# Fitting a minibinder to a DUF1772 protein

A helical surface that mixes small and greasy side chains, with charged ones along its edge, poses a double chemical problem: a partner must fill shallow hollows without crowding them and also accommodate the nearby charges. Here the surface belongs to a DUF1772 domain-containing protein from Hyphomicrobiales, and the partner is a 65-residue minibinder with two helices.

Target sequence: MPPDLIRRLRLCAEISTARACGFSGLATLCLMVGLSSSVATTLKAGGYSALLVACVLLMMAQRARSRPFKRTEIWLMLDDSERPPEALAQQLLGEVRRATFLRFAAYHALAAAVMLASAFLATASRF

Starting binder: MTEKEILERRRRRDEELQKDFVDIIRSQVGRALRSDPEDSKEAAEESIEGFLEALAYLADIFRLA

The predicted pose of the binder on its target:
């Protein structure tokens, strides 16, 4: 497989996933500002929201290889000359999407763990 | 339906979702500006309600990815 094709597929998957995560991040920030009565509450809001996104991304990763490749956003982002042969497209797009969703899920799980641990410590240290 | 038409329909759908999401954010900000700043329970309830509204649109955005 040409290395430029694999790199293009990864880039498209990252852009698509990052856009969706960006919208969720904006909504999460608005929630955190509205719940800023205490540091612990703010951190719980962010942590649980990030955990929710991580769970959604894990579910998407589990279903990534079974989603028809022509229904994926990556397929729509590719020009005709960039598209892999249809015989290989289902496997290639599925694997690239799964890897990307798992990576972004890990980012959100880590962010959630940090925020929730900090919220717990903030609550405990008030005594 | 041609591939060009499918692509254009999806692009329009993405644009509509983005517009709907911006409207949800404006509603969240408007609710925050109208809330009594000394009533933290009201501010929290308004923020949660706005977030729940945004969740439906976020679900669609993630489904399209």
């Amino acid at each position: 497989m040409p290395p430029d094709l694999i790199r293009r597929l990864r880039l498209c998957a990252e852009i698509s996933t990052a856009r969706a995560c960006g919208f969720s991040g904006l909504a999460t920030l608005c929630l955190m500002v509205g719940l800023s009565s205490s540091v612990a509450t703010t951190l719980k809001a962010g942590g649980y929201s990030a955990l929710l996104v991580a769970c959604v991304l894990l579910m998407m990763a589990q279903r990534a290889r079974s989603r028809p490749f022509k229904r994926t956003e990556i397929w729509l982002m590719l020009d005709d000359s960039e598209r892999p042969p249809e015989a290989l497209a289902q496997q290639l797009l599925g694997e690239v999407r799964r890897a990307t969703f798992l990576r972004f899920a890990a980012y959100h799980a880590l962010a959630a763990a940090v925020m929730l641990a900090s919220a717990f410590l903030a609550t405990a240290s008030r005594f | 339906m041609t591939e060009k038409e499918i692509l254009e329909r999806r692009r329009r759908r993405d644009e509509e979702l983005q517009k709907d999401f911006v409207d949800i954010i404006r509603s969240q900000v408007g609710r925050a500006l109208r809330s009594d700043p000394e009533d933290s329970k009201e501010a929290a309830e308004e923020s949660i309600e706005g977030f729940l509204e945004a969740l439906a649109y976020l679900a669609d955005i993630f489904r399209l990815a």

Every structure and outcome below comes from computational prediction, and none is measured. Each candidate places one or more mutations in the running best binder, which at first is the starting design.

## 1. Gln18 to Gly and Phe62 to Val

With the running best as the baseline, Gln18 to Gly together with Phe62 to Val sharply lowers predicted affinity. In helix 1, Gln18 rests on target Phe23. In helix 2, Phe62 fills a hollow lined by target Ala20, Cys21, Ser24, Val53, Val56, Leu57 and Met60. The candidate has no reliable docked structure. Both mutations remove packing surface, so either could be responsible.

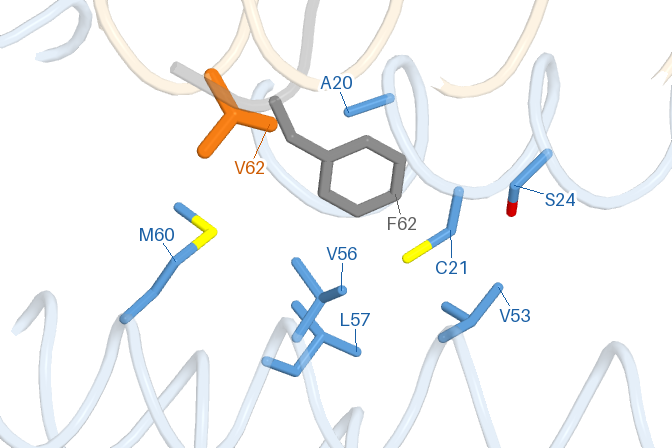
Phe62 to Val near target Ala20, Val56 and Met60, with the old side chain gray, the new one orange and target residues blue. Dashes in these pictures mark polar contacts in a single prediction; the text counts only contacts that most of the models share.

## 2. Phe51 to His and Leu58 to Ile

The complex bearing Phe51 to His and Leu58 to Ile is predicted to be looser than with the running best. Phe51 covers target Ala27 and Leu31, whereas the more polar histidine only grazes target Cys30. Ile58 keeps leucine's contacts with target Phe23 and Ser24, but the binder shifts. Lost aromatic packing is a plausible cause, though the mutations are not separated.

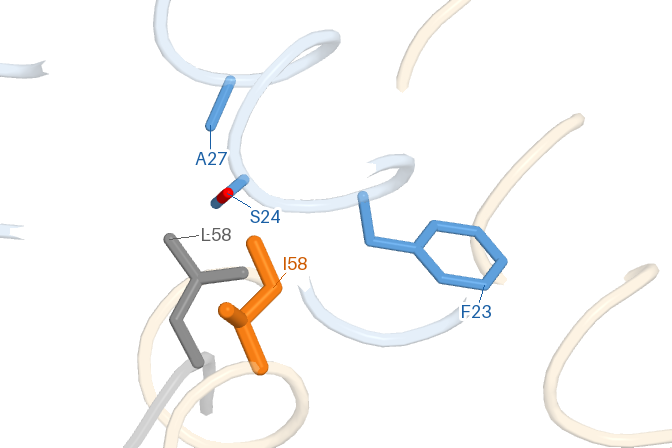
Leu58 to Ile beside target Phe23, Ser24 and Ala27.

## 3. Phe21 to Val

When it comes to Phe21 to Val, predicted binding gets much worse. The helix 1 ring lies against target Phe23 and Ala27, and with valine no dependable binding mode emerges. Valine is probably too short to cover this nonpolar patch.

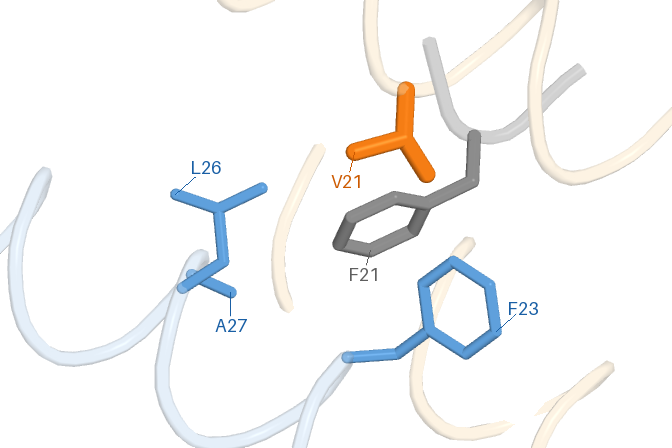
Phe21 to Val, overlaid on the earlier pose, with target Phe23, Leu26 and Ala27.

## 4. Leu58 to Phe

Following Leu58 to Phe, the modelled complex shows severely impaired binding. Leucine sits against target Phe23 and Ser24, while the candidate cannot be placed with confidence. The larger ring may lack room one helical turn from the binder's Phe62.

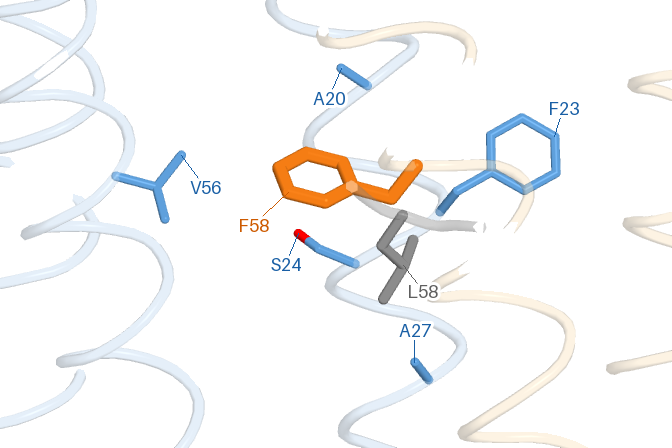
Leu58 to Phe near target Ala20, Phe23, Ser24 and Val56.

## 5. Ser47 to Asn and Phe62 to Met

Predicted affinity following Ser47 to Asn and Phe62 to Met decreases steeply, and the binder's position becomes uncertain. Ser47, in helix 2, lies close against target Gly34, where extra bulk may fit poorly. Methionine replaces the rigid ring in the hollow with a flexible chain. Their separate effects are unresolved.

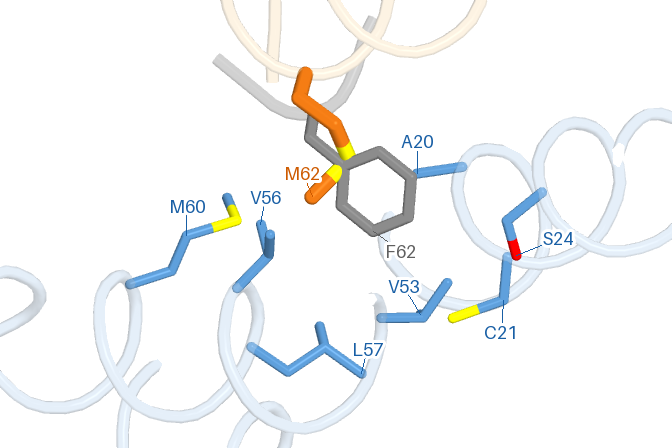
Phe62 to Met among target Ala20, Cys21, Val56, Leu57 and Met60.

## 6. Ile25 to Leu

Against the running best, Ile25 to Leu greatly lowers computed affinity. Isoleucine in helix 1 meets target Leu26 and Cys30, and its isomer yields no trustworthy complex. Size and greasiness are unchanged, so the position of the branch may matter.

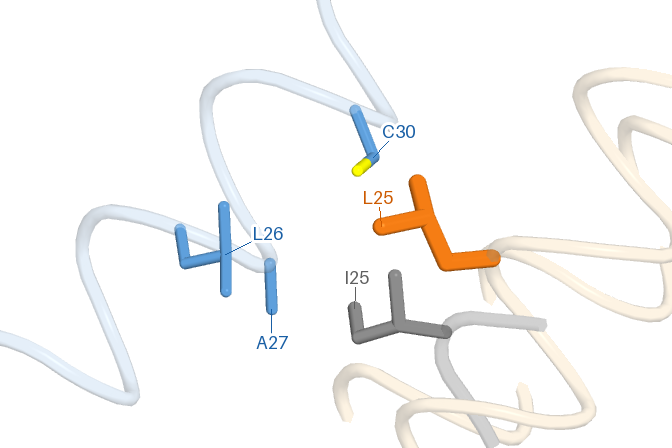
Ile25 to Leu, overlaid on the earlier pose, with target Leu26, Ala27 and Cys30.

## 7. Asp14 to Gln

The complex bearing Asp14 to Gln is predicted to be much tighter than with the running best. Asp14 holds a negative charge from helix 1 close to target Glu73. Neutral glutamine settles against that same residue, apparently trading repulsion for packing. This candidate becomes the running best.

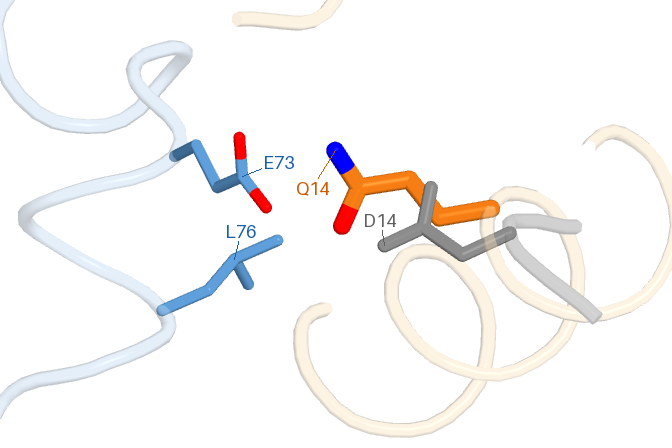
Asp14 to Gln beside target Glu73 and Leu76.

## 8. Arg63 to Glu

With Arg63 to Glu, predicted binding stays about where it was. This position, at the end of helix 2, keeps its backbone hydrogen bond to target Arg67 and adds a salt bridge to it. Water may compete for the charges, leaving little net gain. The binder keeps Arg63.

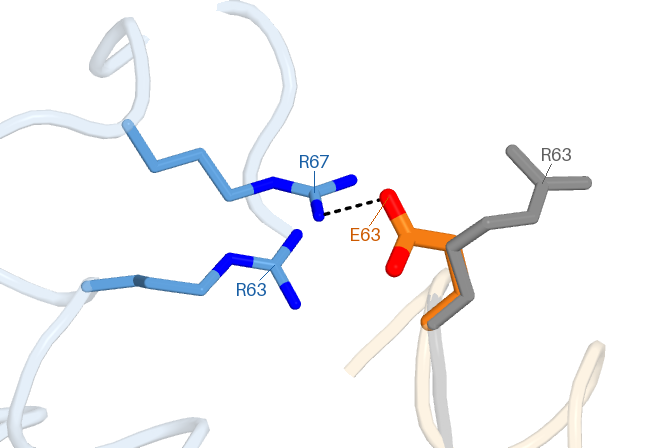
Binder Arg63 to Glu, with the target's own Arg63 and Arg67.

## 9. Ser47 to Asn

Following Ser47 to Asn, now alone, the complex shows heavily impaired binding in the prediction. Asparagine still touches target Gly34 and even adds a hydrogen bond to the backbone of target Leu31. The contacts do not explain the loss, though a close approach to glycine may call for a small side chain.

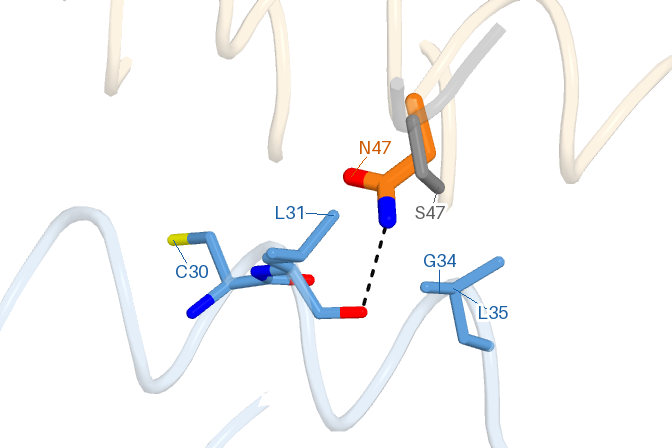
Ser47 to Asn near target Leu31, Gly34 and Leu35.

## 10. Glu3 to Gln

Expected affinity following Glu3 to Gln decreases relative to the running best. Glu3, early in helix 1, pairs with target Arg83 in the starting design but now forms a salt bridge with target Lys70, near target Glu86. Glutamine merely brushes these residues. The lost attraction seems to outweigh any relief from repulsion by Glu86.

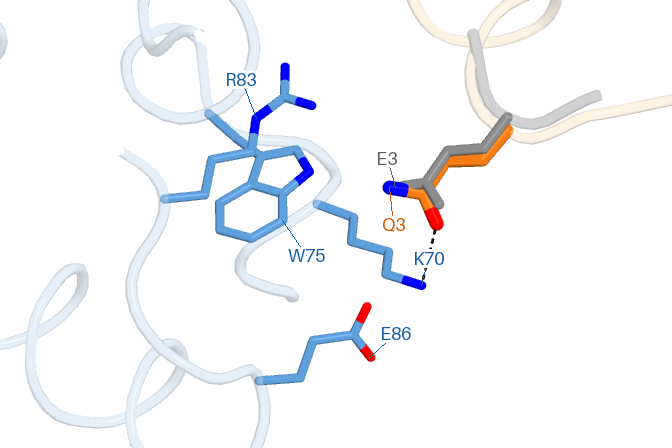
Glu3 to Gln among target Lys70, Trp75, Arg83 and Glu86.

## 11. Glu3 to Arg

Taking the running best as the baseline, Glu3 to Arg strongly lowers predicted affinity. Arginine finds a salt bridge with target Asp80, but it gives up the one with target Lys70 and brings positive charge near both Lys70 and target Arg83. That exchange appears costly.

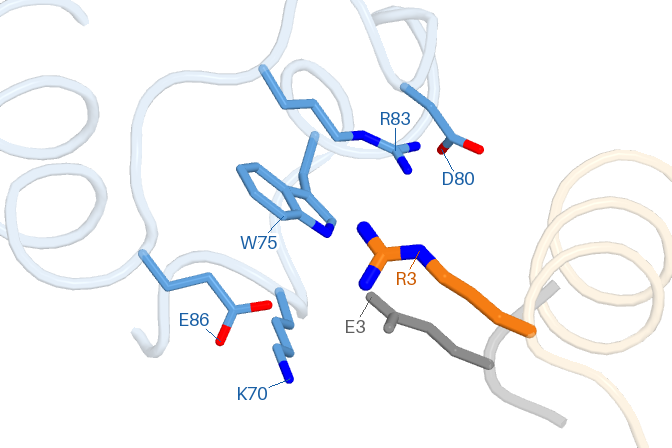
Glu3 to Arg near target Lys70, Asp80 and Arg83.

## 12. Glu3 to Met

The complex bearing Glu3 to Met is expected to be far looser than with the running best. Methionine leans on target Lys70 but cannot pair with its charge. Neutral polar, positive and nonpolar replacements all fall short, suggesting that the negative charge itself matters.

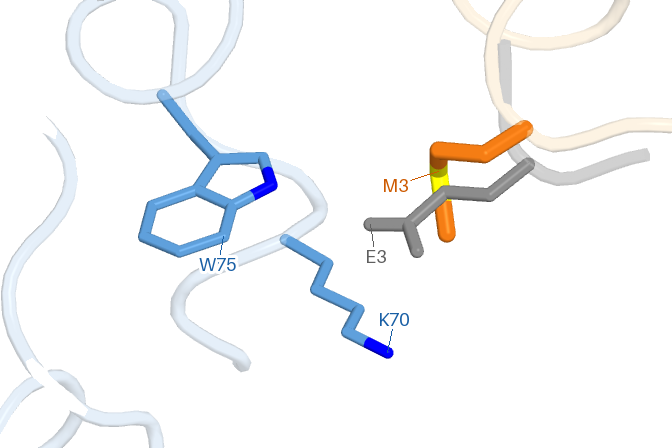
Glu3 to Met beside target Lys70 and Trp75.

## 13. Ile48 to Trp

As for Ile48 to Trp, modelled binding gets worse. Isoleucine in helix 2 touches Leu35 in a target loop, whereas tryptophan finds no lasting partner. Binder Ser47 also leaves target Gly34, and a new contact between binder Val22 and target Phe23 does not compensate. The indole may be too bulky to seat here.

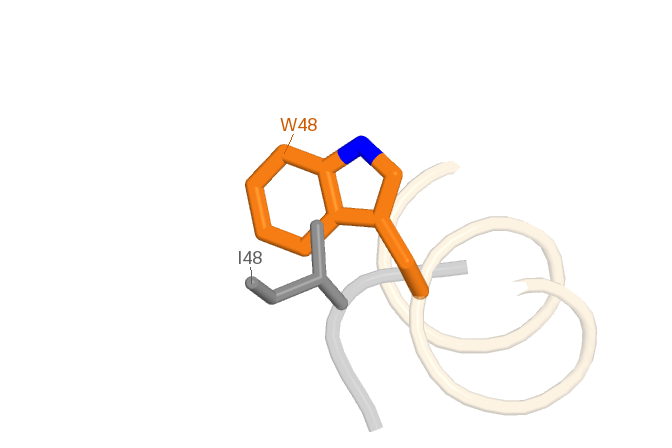
Ile48 to Trp, with the old binder overlaid on the new pose and no target residue near enough to draw.

## 14. Gln28 to Asn

Following Gln28 to Asn, the complex shows improved predicted binding. Neither amide at this helix 1 position touches the target consistently, while binder Phe21 loses target Ala27 and binder Ile25 loses target Cys30. These contacts do not account for the gain. The candidate becomes the running best.

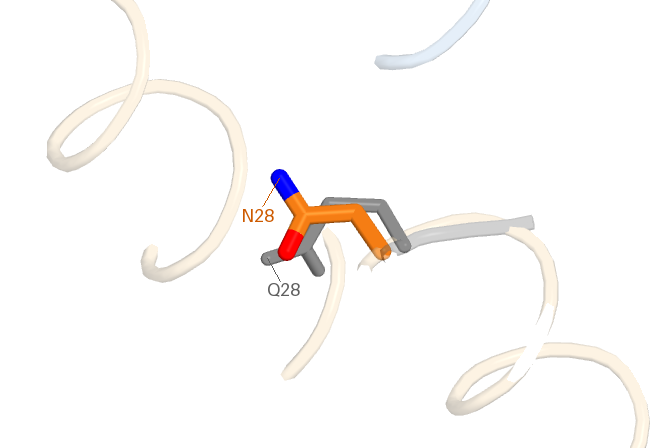
Gln28 to Asn, with no target residue near enough to draw.

## 15. Leu58 to Phe

Computed affinity following Leu58 to Phe, with the updated running best as reference, decreases drastically. Leucine's fit against target Phe23 and Ser24 again gives way to an uncertain placement. Binder Phe62 is still present, so crowding remains a possible cause.

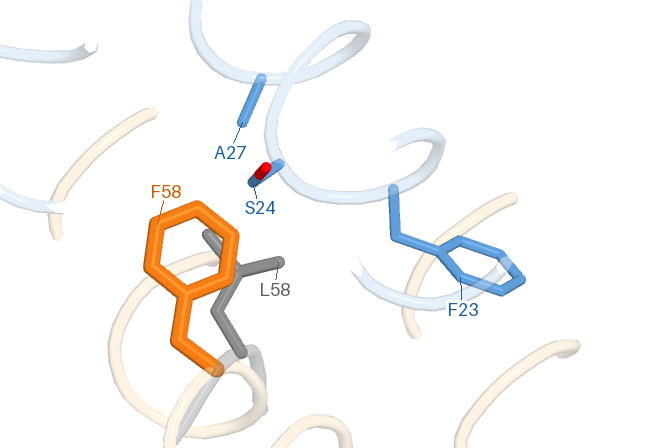
Leu58 to Phe beside target Phe23, Ser24 and Ala27.

## 16. Arg10 to Gln

Compared with the running best, Arg10 to Gln lowers predicted affinity. From helix 1, arginine hydrogen bonds to the backbone of target Lys70 and Arg71 and lies along target Arg71 and Leu76. Glutamine retains only Leu76, and binder Leu7 and Arg11 lose contacts too. Arginine's reach and hydrogen bond donors probably help secure this end.

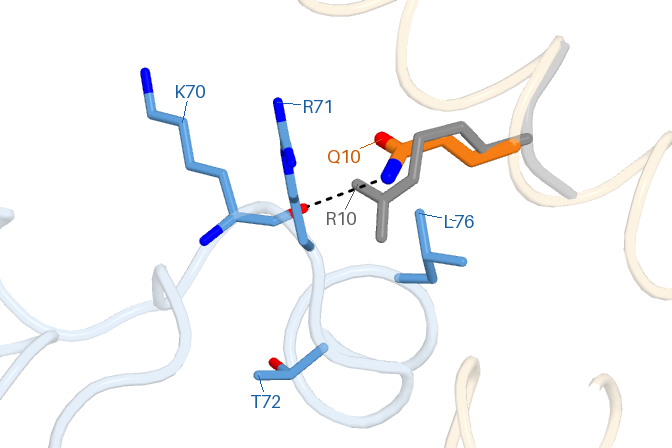
Arg10 to Gln near target Lys70, Arg71, Thr72 and Leu76.

## 17. Leu58 to Phe and Phe62 to Leu

The complex bearing Leu58 to Phe and Phe62 to Leu is predicted to be tighter than with the running best. Phe58 takes over most of the hollow that Phe62 occupied, meeting target Ala20, Cys21, Ser24, Val53, Val56 and Leu57. Leu62 lies against target Leu57, Met60 and Phe101, and its backbone hydrogen bonds to target Arg97.

Since Phe58 alone fares badly, the hollow seems to accept one ring, with Leu62 making room for it to come from position 58. Leu62 is not tested alone. Both mutations enter the running best.

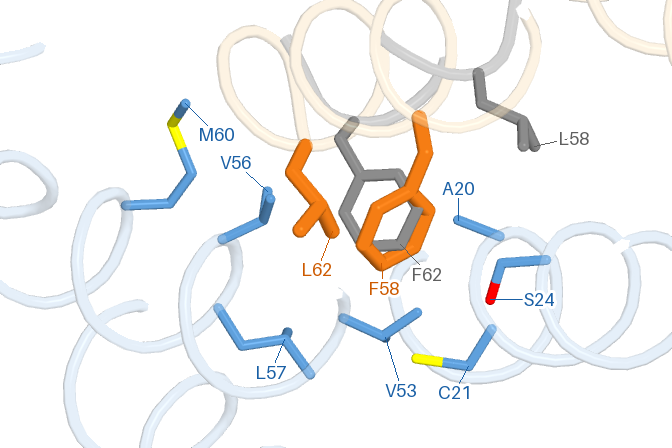
Phe62 to Leu and Leu58 to Phe among target Ala20, Ser24, Val56, Leu57 and Met60.

## 18. Val29 to Ile

When it comes to Val29 to Ile, predicted binding is essentially unchanged. Valine in helix 1 touches target Leu26 and Cys30, while isoleucine touches only Cys30. The extra carbon seems to offer no useful packing, and Val29 stays.

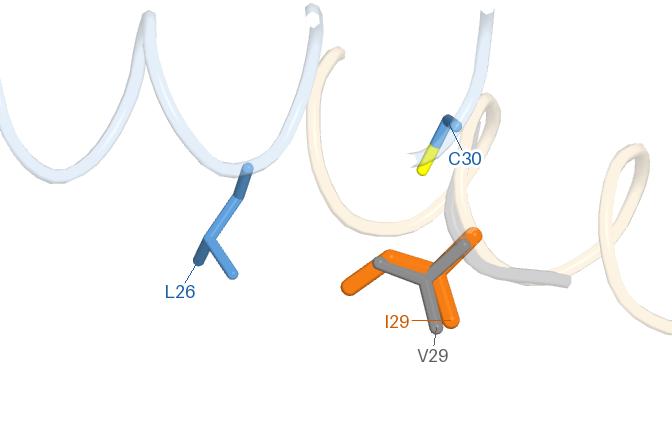
Val29 to Ile beside target Leu26 and Cys30.

## The final design

Candidate 17 is the overall best, carrying Asp14 to Gln, Gln28 to Asn, Leu58 to Phe and Phe62 to Leu. Its interface is confidently modelled, and its predicted binding is far better than that of the starting design.

Final binder: MTEKEILERRRRRQEELQKDFVDIIRSNVGRALRSDPEDSKEAAEESIEGFLEALAYFADILRLA

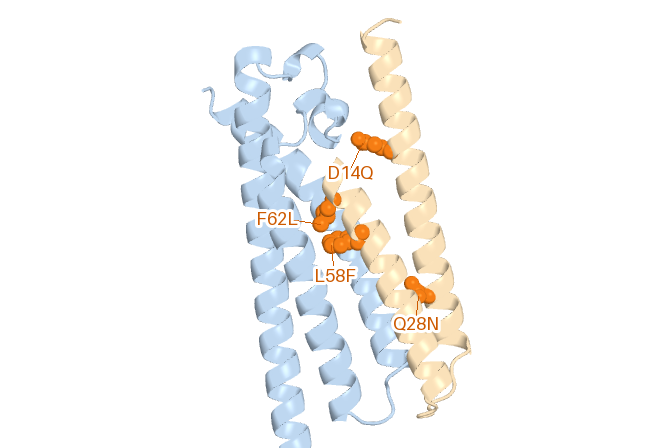
The final complex, with the target pale blue, the binder pale orange and side chains that differ from the start as orange spheres.

## What this target wants

The predictions favor a closely fitted nonpolar core. One aromatic ring belongs in the hollow around target Ala20, Ser24 and Val56, best supplied by binder Phe58 with Leu62 alongside. Binder Phe21 and Ile25 cover target Phe23 and Leu26, and binder Phe51 covers target Ala27 and Leu31, although its role is not isolated. Near target Gly34 and Leu35, the binder does best with small Ser47 and moderately sized Ile48.

At the charged edge, the predictions favor an acid at binder position 3 for target Lys70, a long arginine at position 10 along target Arg71, and neutral glutamine at position 14 against target Glu73. Binder Asn28, which touches target Cys30 in the final model, is preferred to glutamine for unclear reasons.

They disfavor an acid facing target Glu73, phenylalanine at both binder positions 58 and 62, a small residue at 21, leucine at 25, and added bulk at 47 or 48. An extra salt bridge or hydrogen bond does not by itself ensure better predicted binding.